Designing a nanobody against the copper chaperone CopZ

This site on CopZ, a copper chaperone from Eubacteriales, poses the problem of gripping a surface whose residues often offer little side chain to hold. Its helices display the small Ala28, Ala64, Ala67 and Thr68 among the polar His24, His27, Gln31 and Asp63. The neighboring loops set Gly15 and Gly69 beside Tyr70 and several acidic residues. A binder has to cover these surfaces while satisfying the polar groups it buries. All structures and binding effects here are model predictions, and experiments might show something different.

Target sequence: MEENQMEKVELHVEGMACGECEAHVNHAVRQLPGIKKVKSSRRKKQTVVEYDPAQVTVGQIRDAVNATGYEVK

Starting nanobody sequence: QVQLQESGGGLVQAGGSLRLSCAASGRTSSIFSMGWFRQAPGTEREFVAAINLFIDRAYYADSVKGRFTISIDKAKNTVYLQMNSLKPEDTAVYYCAAYMDDESGIPRFYWGQGTQVTVSS

Co-folded model of the target and the binder:
Amino acid sequence: MEENQMEKVELHVEGMACGECEAHVNHAVRQLPGIKKVKSSRRKKQTVVEYDPAQVTVGQIRDAVNATGYEVK
Amino acid sequence: QVQLQESGGGLVQAGGSLRLSCAASGRTSSIFSMGWFRQAPGTEREFVAAINLFIDRAYYADSVKGRFTISIDKAKNTVYLQMNSLKPEDTAVYYCAAYMDDESGIPRFYWGQGTQVTVSS
Repeated sequence: MEENQMEKVELHVEGMACGECEAHVNHAVRQLPGIKKVKSSRRKKQTVVEYDPAQVTVGQIRDAVNATGYEVK
Repeated sequence: QVQLQESGGGLVQAGGSLRLSCAASGRTSSIFSMGWFRQAPGTEREFVAAINLFIDRAYYADSVKGRFTISIDKAKNTVYLQMNSLKPEDTAVYYCAAYMDDESGIPRFYWGQGTQVTVSS
């Protein structure tokens, strides 16, 4: 039986004060290999990412978000 | 095009300090954030610190909080990393990064060539 290899992670993200902030985070994550979907919500302080763990790690996703200057807790 | 020029690396004894600089030149008006990453041999590049120019806030990796301080001179488009209480595990090549629009208006990461920091016991 073949498993779906996509995984999902929810990251707590601080500092997203506006819609452009959400877009900055989304664009940074989308540039990583193996990203299926990304959604950032400043109201929830959350970025949810669906990704292929064979191509990218949670650590790399966290680093991409932190590099935008929107802190991952 | 943006170019990132790092400086300030070197050899220091444990407990010592170094200050890294990274000057951004070229098309810099759209930089959203600048920051530092580091990579030791045999490891993946890891986040160290960043300053978000859009909201004027700085963030640090847990392993460097309280010891490292990031700051920026906006007039010079230069970011600094003050590294205090250095430990041998801080030994790495430190890379400056900028997150900004490319010529097509798409945000991308730009990287410097890196500067070596070596902390000896």

Numbering runs sequentially along each chain and follows no antibody scheme. Every substitution is in the binder, and each step is compared with the incumbent, the best design up to that point.

The first step is Tyr99Ile in CDR3. The tyrosine lies against the target's His24, Ala28 and Thr68 and hydrogen-bonds to the backbone of the first two. With Tyr99Ile, the binder is predicted to bind less tightly, and the starting design stays. No reliable docked arrangement emerges. Isoleucine probably lacks the reach and polar tip needed here.

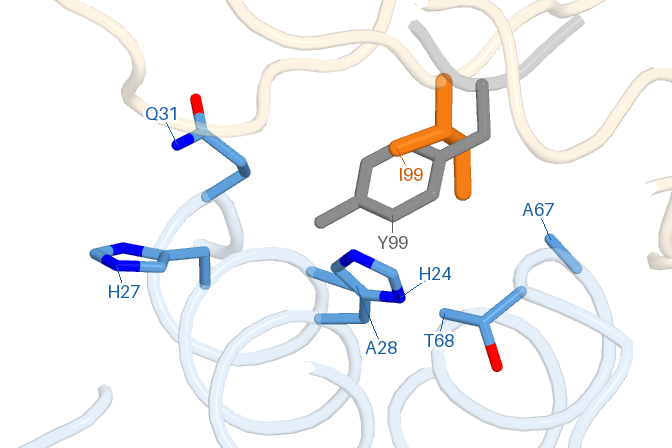
Tyr99Ile near the target's His24, Ala28 and Thr68, with the old side chain gray, the new one orange and target residues blue. Each close-up shows one of several predicted models, with close polar atoms joined by dashes; the text counts only contacts that most of the models share.

Next is Phe54Tyr in CDR2, where the ring rests on the target's Cys18, Glu20, Cys21 and His24. Phe54Tyr is predicted to be roughly binding-neutral and is not kept. The tyrosine only grazes the target's Glu20 and Tyr70, suggesting that the original contacts contribute little.

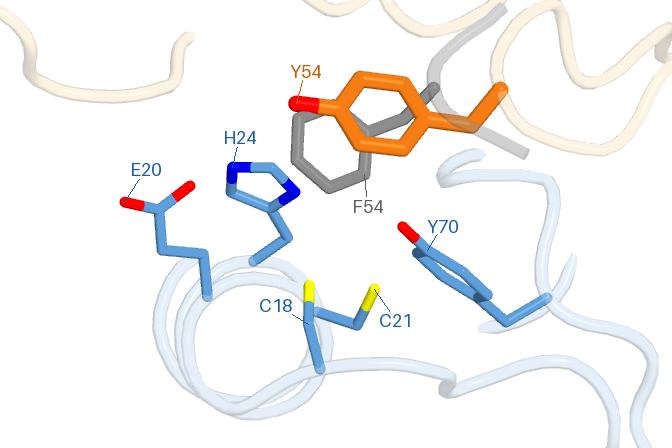
Phe54Tyr with the target's Cys18, Glu20, Cys21, His24 and Tyr70.

Phe54Glu replaces the same ring with an acid. Once it is introduced, the modelled interaction persists at about the same strength, and Phe54 stays. The glutamate hydrogen-bonds to the target's His24 and Tyr70 but sits near the like charge of Glu20, while binder Ile55 loses contact with that tyrosine. Gains and costs may cancel at a tolerant position.

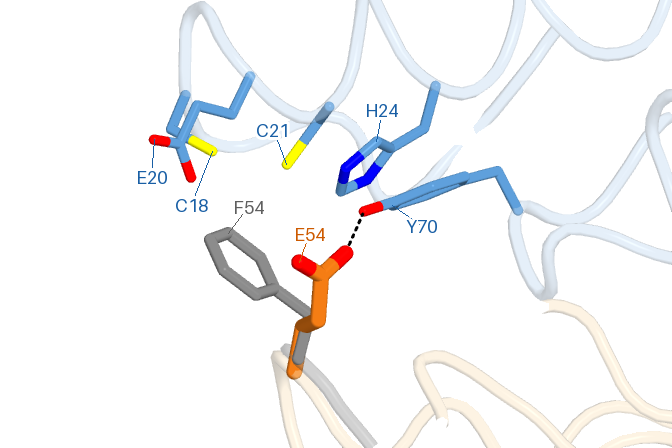
Phe54Glu with the target's Glu20, His24 and Tyr70.

Ser104Gly alters a CDR3 residue with no lasting target contact. The prediction comes down to binding essentially unaffected, so the serine remains. Glycine makes no lasting contact either, and any added loop flexibility seems to matter little.

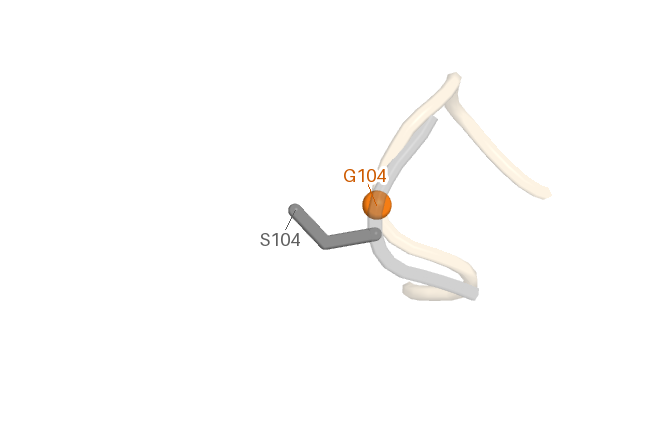
Ser104Gly, with no target residue close enough to be drawn.

The following step pairs Tyr59Lys in CDR2 with Tyr99Ala. Tyr59 lies against the target's Gly69 and Glu71, and Tyr99 against His24, Ala28 and Thr68. The pair leaves the nanobody a weaker predicted binder and is dropped. The complex cannot be modelled with confidence. Losing Tyr99 could suffice, given the isoleucine result, so the lysine's own effect is unknown.

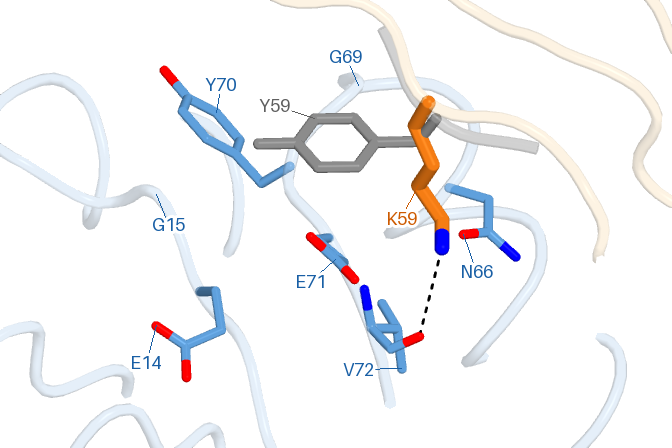
Tyr59Lys with the target's Gly69, Tyr70 and Glu71.

Ser33Thr in CDR1 comes together with Ile55Arg in CDR2. The serine hydrogen-bonds to the target backbone at Ala67 and Thr68, and the isoleucine touches the target's Gly15 and Tyr70. With both substitutions, the binder is expected to bind less tightly, and neither is kept. No dependable placement is found. A long, charged arginine may suit the isoleucine's niche poorly, but this step cannot separate the two changes.

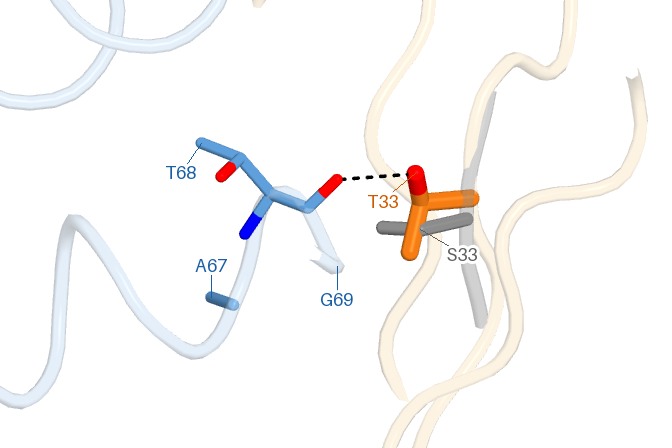
Ser33Thr with the target's Ala67, Thr68 and Gly69.

Pro107Tyr changes a CDR3 proline that leans on the target's His27 and hydrogen-bonds through its backbone to Gln31. Pro107Tyr is a large predicted gain for binding and gives a new incumbent. The tyrosine keeps the backbone bond but not the His27 contact. Elsewhere, binder Phe32 reaches the target's Tyr70, Phe37 reaches its Asn66, and Arg45 forms a salt bridge with its Asp63. Binder Asn52 loses the target's Tyr70, and Tyr99 loses its His24. Releasing proline's backbone constraint may let the whole nanobody settle differently, since the tyrosine's own contacts do not explain the gain.

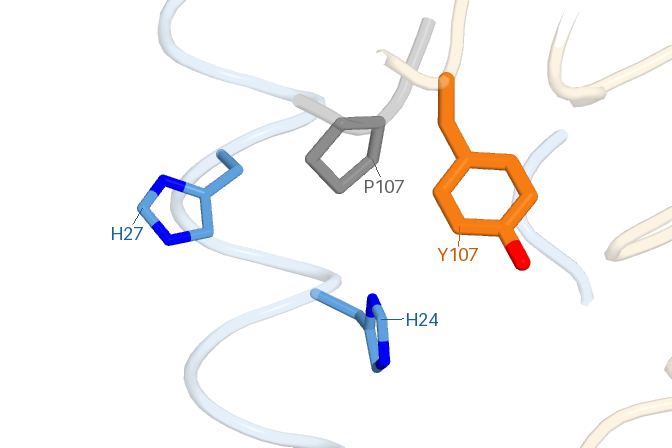
Pro107Tyr with the target's His24 and His27.

Ile55Thr is tried alone, at the contact with the target's Gly15 and Tyr70. Once it is introduced, the predicted interaction weakens sharply, and Ile55 stays. The binding mode becomes uncertain. Threonine is branched like isoleucine but smaller and more polar, which suggests that this spot needs a well-fitting hydrocarbon side chain.

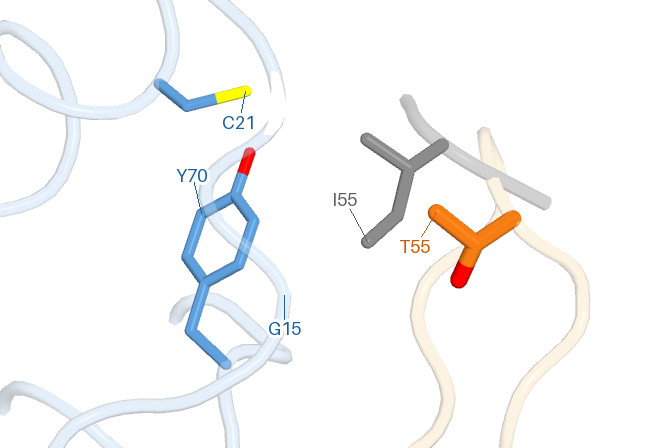
Ile55Thr with the target's Gly15, Cys21 and Tyr70.

Asn52Asp alters a CDR2 residue that now rests on the target's Gly69 and hydrogen-bonds to its backbone. The bottom line is much poorer predicted binding, and the incumbent stands. No convincing complex results. Aspartate has nearly the same shape but cannot ordinarily donate a hydrogen bond, so it may leave a backbone carbonyl facing a negative charge.

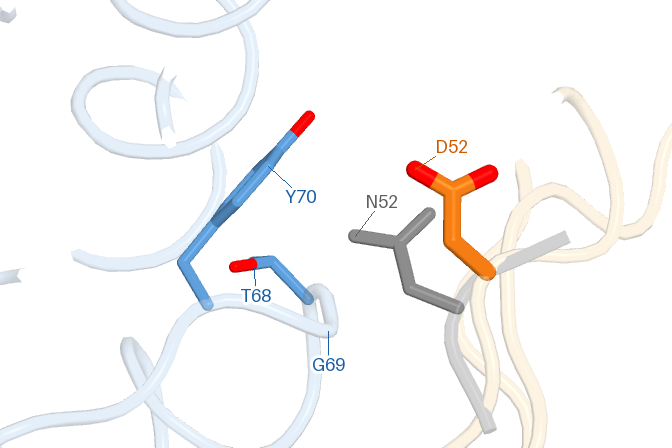
Asn52Asp with the target's Thr68, Gly69 and Tyr70.

Tyr99His revisits a tyrosine that now touches the target's Ala28 and Thr68 and hydrogen-bonds to Gln31. It leaves the nanobody a far weaker binder in the model and is discarded. The histidine contacts only the target's Ala67. Binder Ala50, Asn52 and Tyr107 pick up contacts, but those that Phe32, Phe37 and Arg45 gained with Pro107Tyr disappear. A polar ring seems insufficient without tyrosine's length.

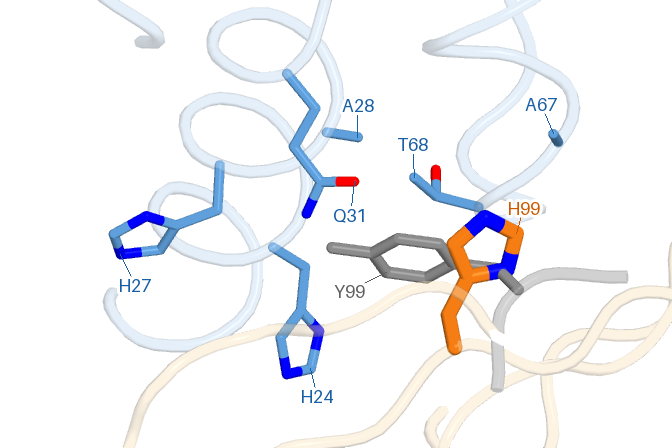
Tyr99His with the target's Ala28, Gln31, Ala67 and Thr68.

Asn52Val puts a nonpolar side chain at the contact with the target's Gly69. With Asn52Val, the binder is predicted to bind far less tightly, so Asn52 remains. The model cannot settle on a placement. Valine and aspartate both lack the amide's hydrogen-bond donor, which is plausibly what this position requires.

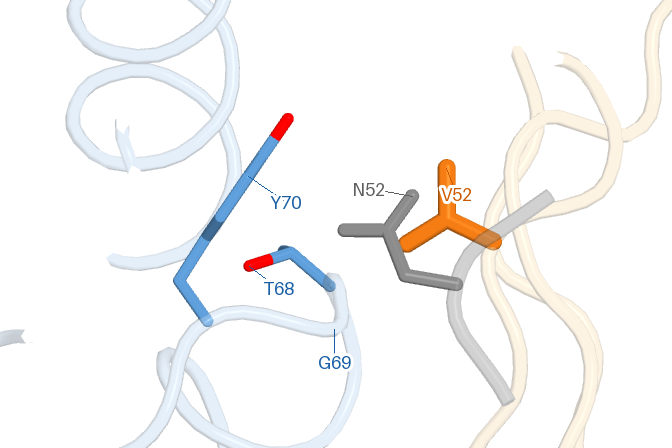
Asn52Val with the target's Thr68, Gly69 and Tyr70.

Ile55His is combined with Arg108Lys in CDR3. The isoleucine meets the target's Gly15 and Tyr70, while the arginine just brushes its Gln31. The combination is a large predicted loss for binding and is set aside. Histidine touches the target's Cys21 and Tyr70 but leaves Gly15, and lysine brushes Gln31 as arginine did. Position 55 is the likelier cause, though it is not isolated here.

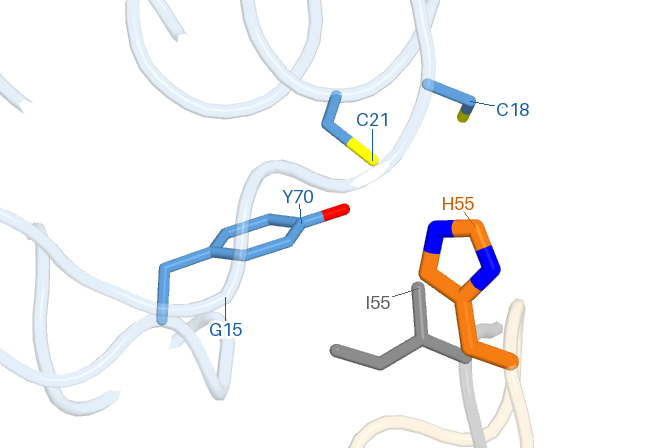
Ile55His with the target's Gly15, Cys21 and Tyr70.

Tyr59Phe removes the hydroxyl from the ring lying on the target's Gly69 and Glu71. Once it is introduced, the computed interaction strengthens, and this design becomes the incumbent. The ring keeps both contacts and adds the target's Tyr70. Binder Ser33 loses its bonds to the target backbone at Ala67 and Thr68, and Tyr99 its bond to the target's Gln31. A plain ring may sit more closely against this loop, with no hydroxyl to strip of water.

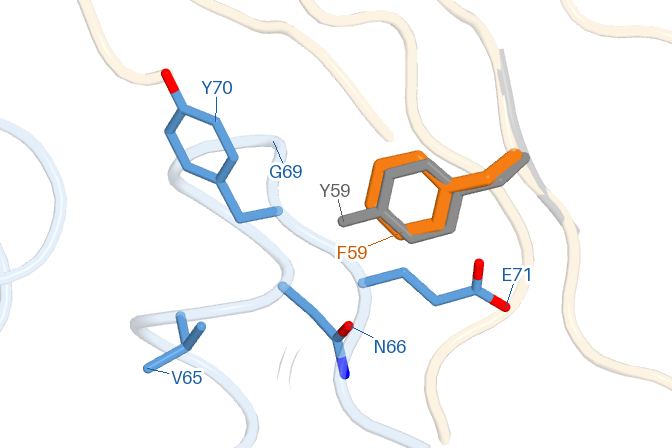
Tyr59Phe with the target's Gly69, Tyr70 and Glu71.

Phe32Trp in CDR1 is paired with Ile55Pro. The phenylalanine touches the target's His24, Thr68 and Tyr70, and the isoleucine its Gly15 and Tyr70. The net result is much poorer predicted binding, and both are dropped. Tryptophan contacts the target's Glu20, His24 and Tyr70, hydrogen-bonding to the last, and binder Ser33 and Tyr99 gain hydrogen bonds. However, proline makes no stable contact, binder Phe54 slips off the target's Glu20 and Cys21, and Phe37 leaves its Asn66. Proline may distort CDR2, although tryptophan's bulk could also contribute.

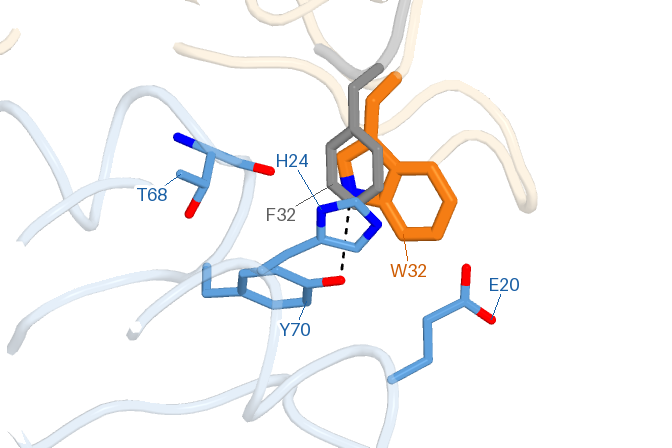
Phe32Trp with the target's Glu20, His24, Thr68 and Tyr70.

Arg57Lys changes a CDR2 residue that only skims the target's Gly15. It leaves the nanobody about as good a binder by prediction and is not adopted. Lysine has no persistent contact, as might be expected at the interface's edge. Binder Ser33 and Tyr99 regain hydrogen bonds to the target's Ala67 backbone and Gln31, respectively, without evident benefit.

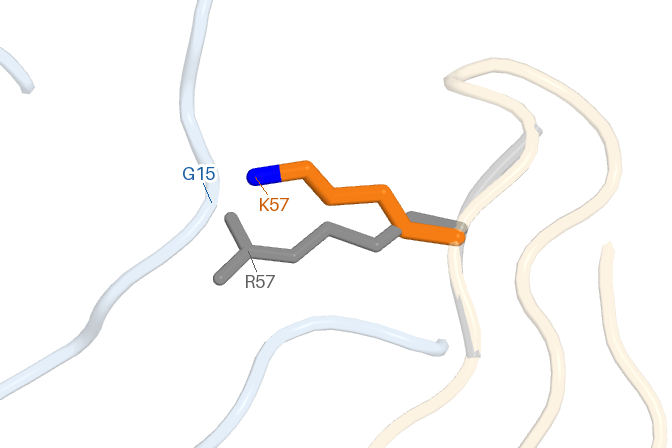
Arg57Lys with the target's Gly15.

Ser29Phe in CDR1 comes with Phe109Ile in CDR3. The serine has no regular target contact, while Phe109 covers the target's Ala28, Ala64 and Ala67. With this pair, the binder is predicted to bind more tightly, and both enter the incumbent. Phe29 makes no regular contact either, and Ile109 keeps only the target's Ala64 and Ala67. Binder Tyr99 now touches and hydrogen-bonds to the target's His24, and the Tyr107 backbone bonds to its His27. The smaller isoleucine may let CDR3 sit closer, but Phe29 could act indirectly, so neither can be credited alone.

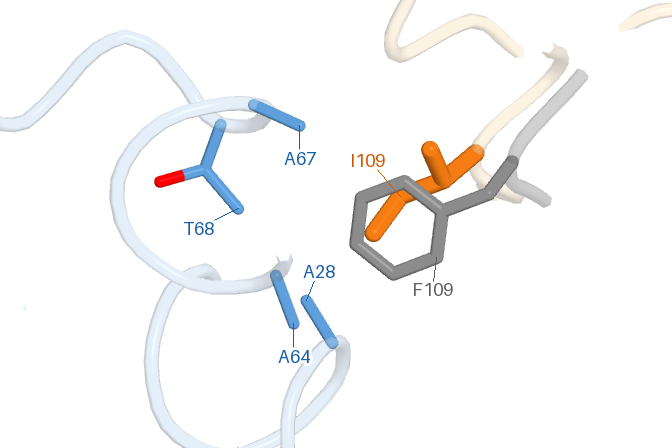
Phe109Ile with the target's Ala28, Ala64 and Ala67.

Ser33Thr returns, now with Ile106Leu in CDR3. The serine touches the target's Thr68 and bonds to its Gly69 backbone, while Ile106 barely reaches its His27. The pair is approximately binding-neutral in the prediction and is not kept. Threonine touches the target's Thr68 and Gly69 and bonds to the Thr68 backbone, while leucine makes no lasting contact. Keeping a hydroxyl probably preserves the serine's role. This points toward Ile55Arg in the earlier pairing, although the background has since changed.

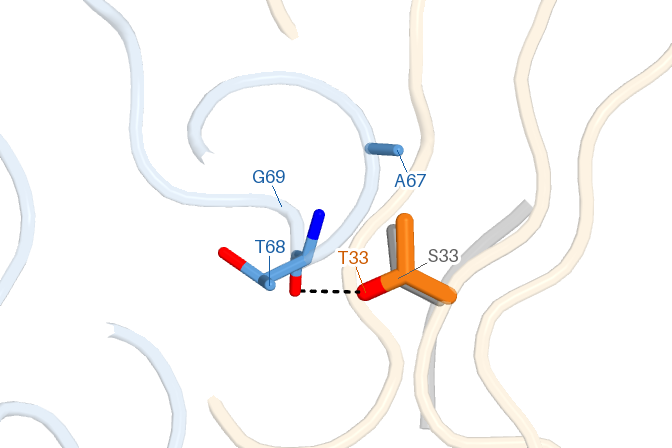
Ser33Thr with the target's Ala67, Thr68 and Gly69.

The best design overall carries Ser29Phe, Tyr59Phe, Pro107Tyr and Phe109Ile. Its interface is modelled with confidence, and it is predicted to bind far better than the start.

Final sequence: QVQLQESGGGLVQAGGSLRLSCAASGRTFSIFSMGWFRQAPGTEREFVAAINLFIDRAFYADSVKGRFTISIDKAKNTVYLQMNSLKPEDTAVYYCAAYMDDESGIYRIYWGQGTQVTVSS

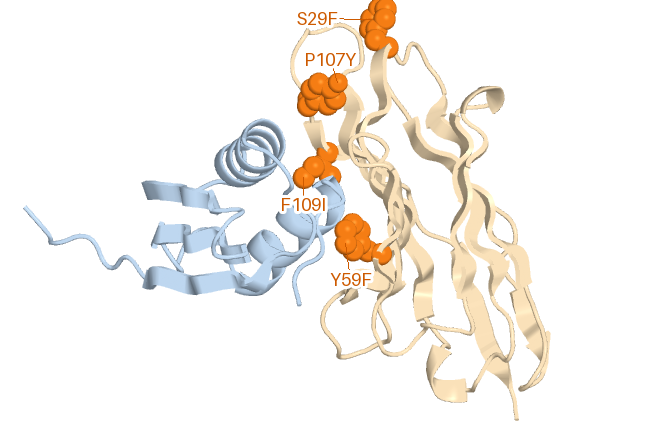
The whole final complex, with the target pale blue, the binder pale orange and side chains that differ from the start as orange spheres.

On the target's loops, the predictions favor nonpolar cover alongside hydrogen bonds to the backbone. Binder position 52 prefers asparagine against the target's Gly69, position 55 isoleucine against Gly15 and Tyr70, and position 59 phenylalanine against Gly69 and Glu71. Binder position 33 appears to accept either small hydroxyl side chain, and position 54 tolerates both tyrosine and glutamate.

On the helices, the predictions favor tyrosine at binder position 99, spanning the target's His24, Ala28 and Thr68, and tyrosine over proline at 107. Isoleucine at binder position 109 suits the target's Ala64 and Ala67, though its support comes only in company with Phe29. Binder Phe32 and the framework's Phe37 and Phe47 complete the aromatic cover, but none is tested alone.

The changes to avoid are shortening binder Tyr99, removing the amide of Asn52, and replacing Ile55 with a polar residue or, less certainly, proline. Conservative swaps at the periphery offer little, and extra hydrogen bonds alone do not reliably improve predicted binding.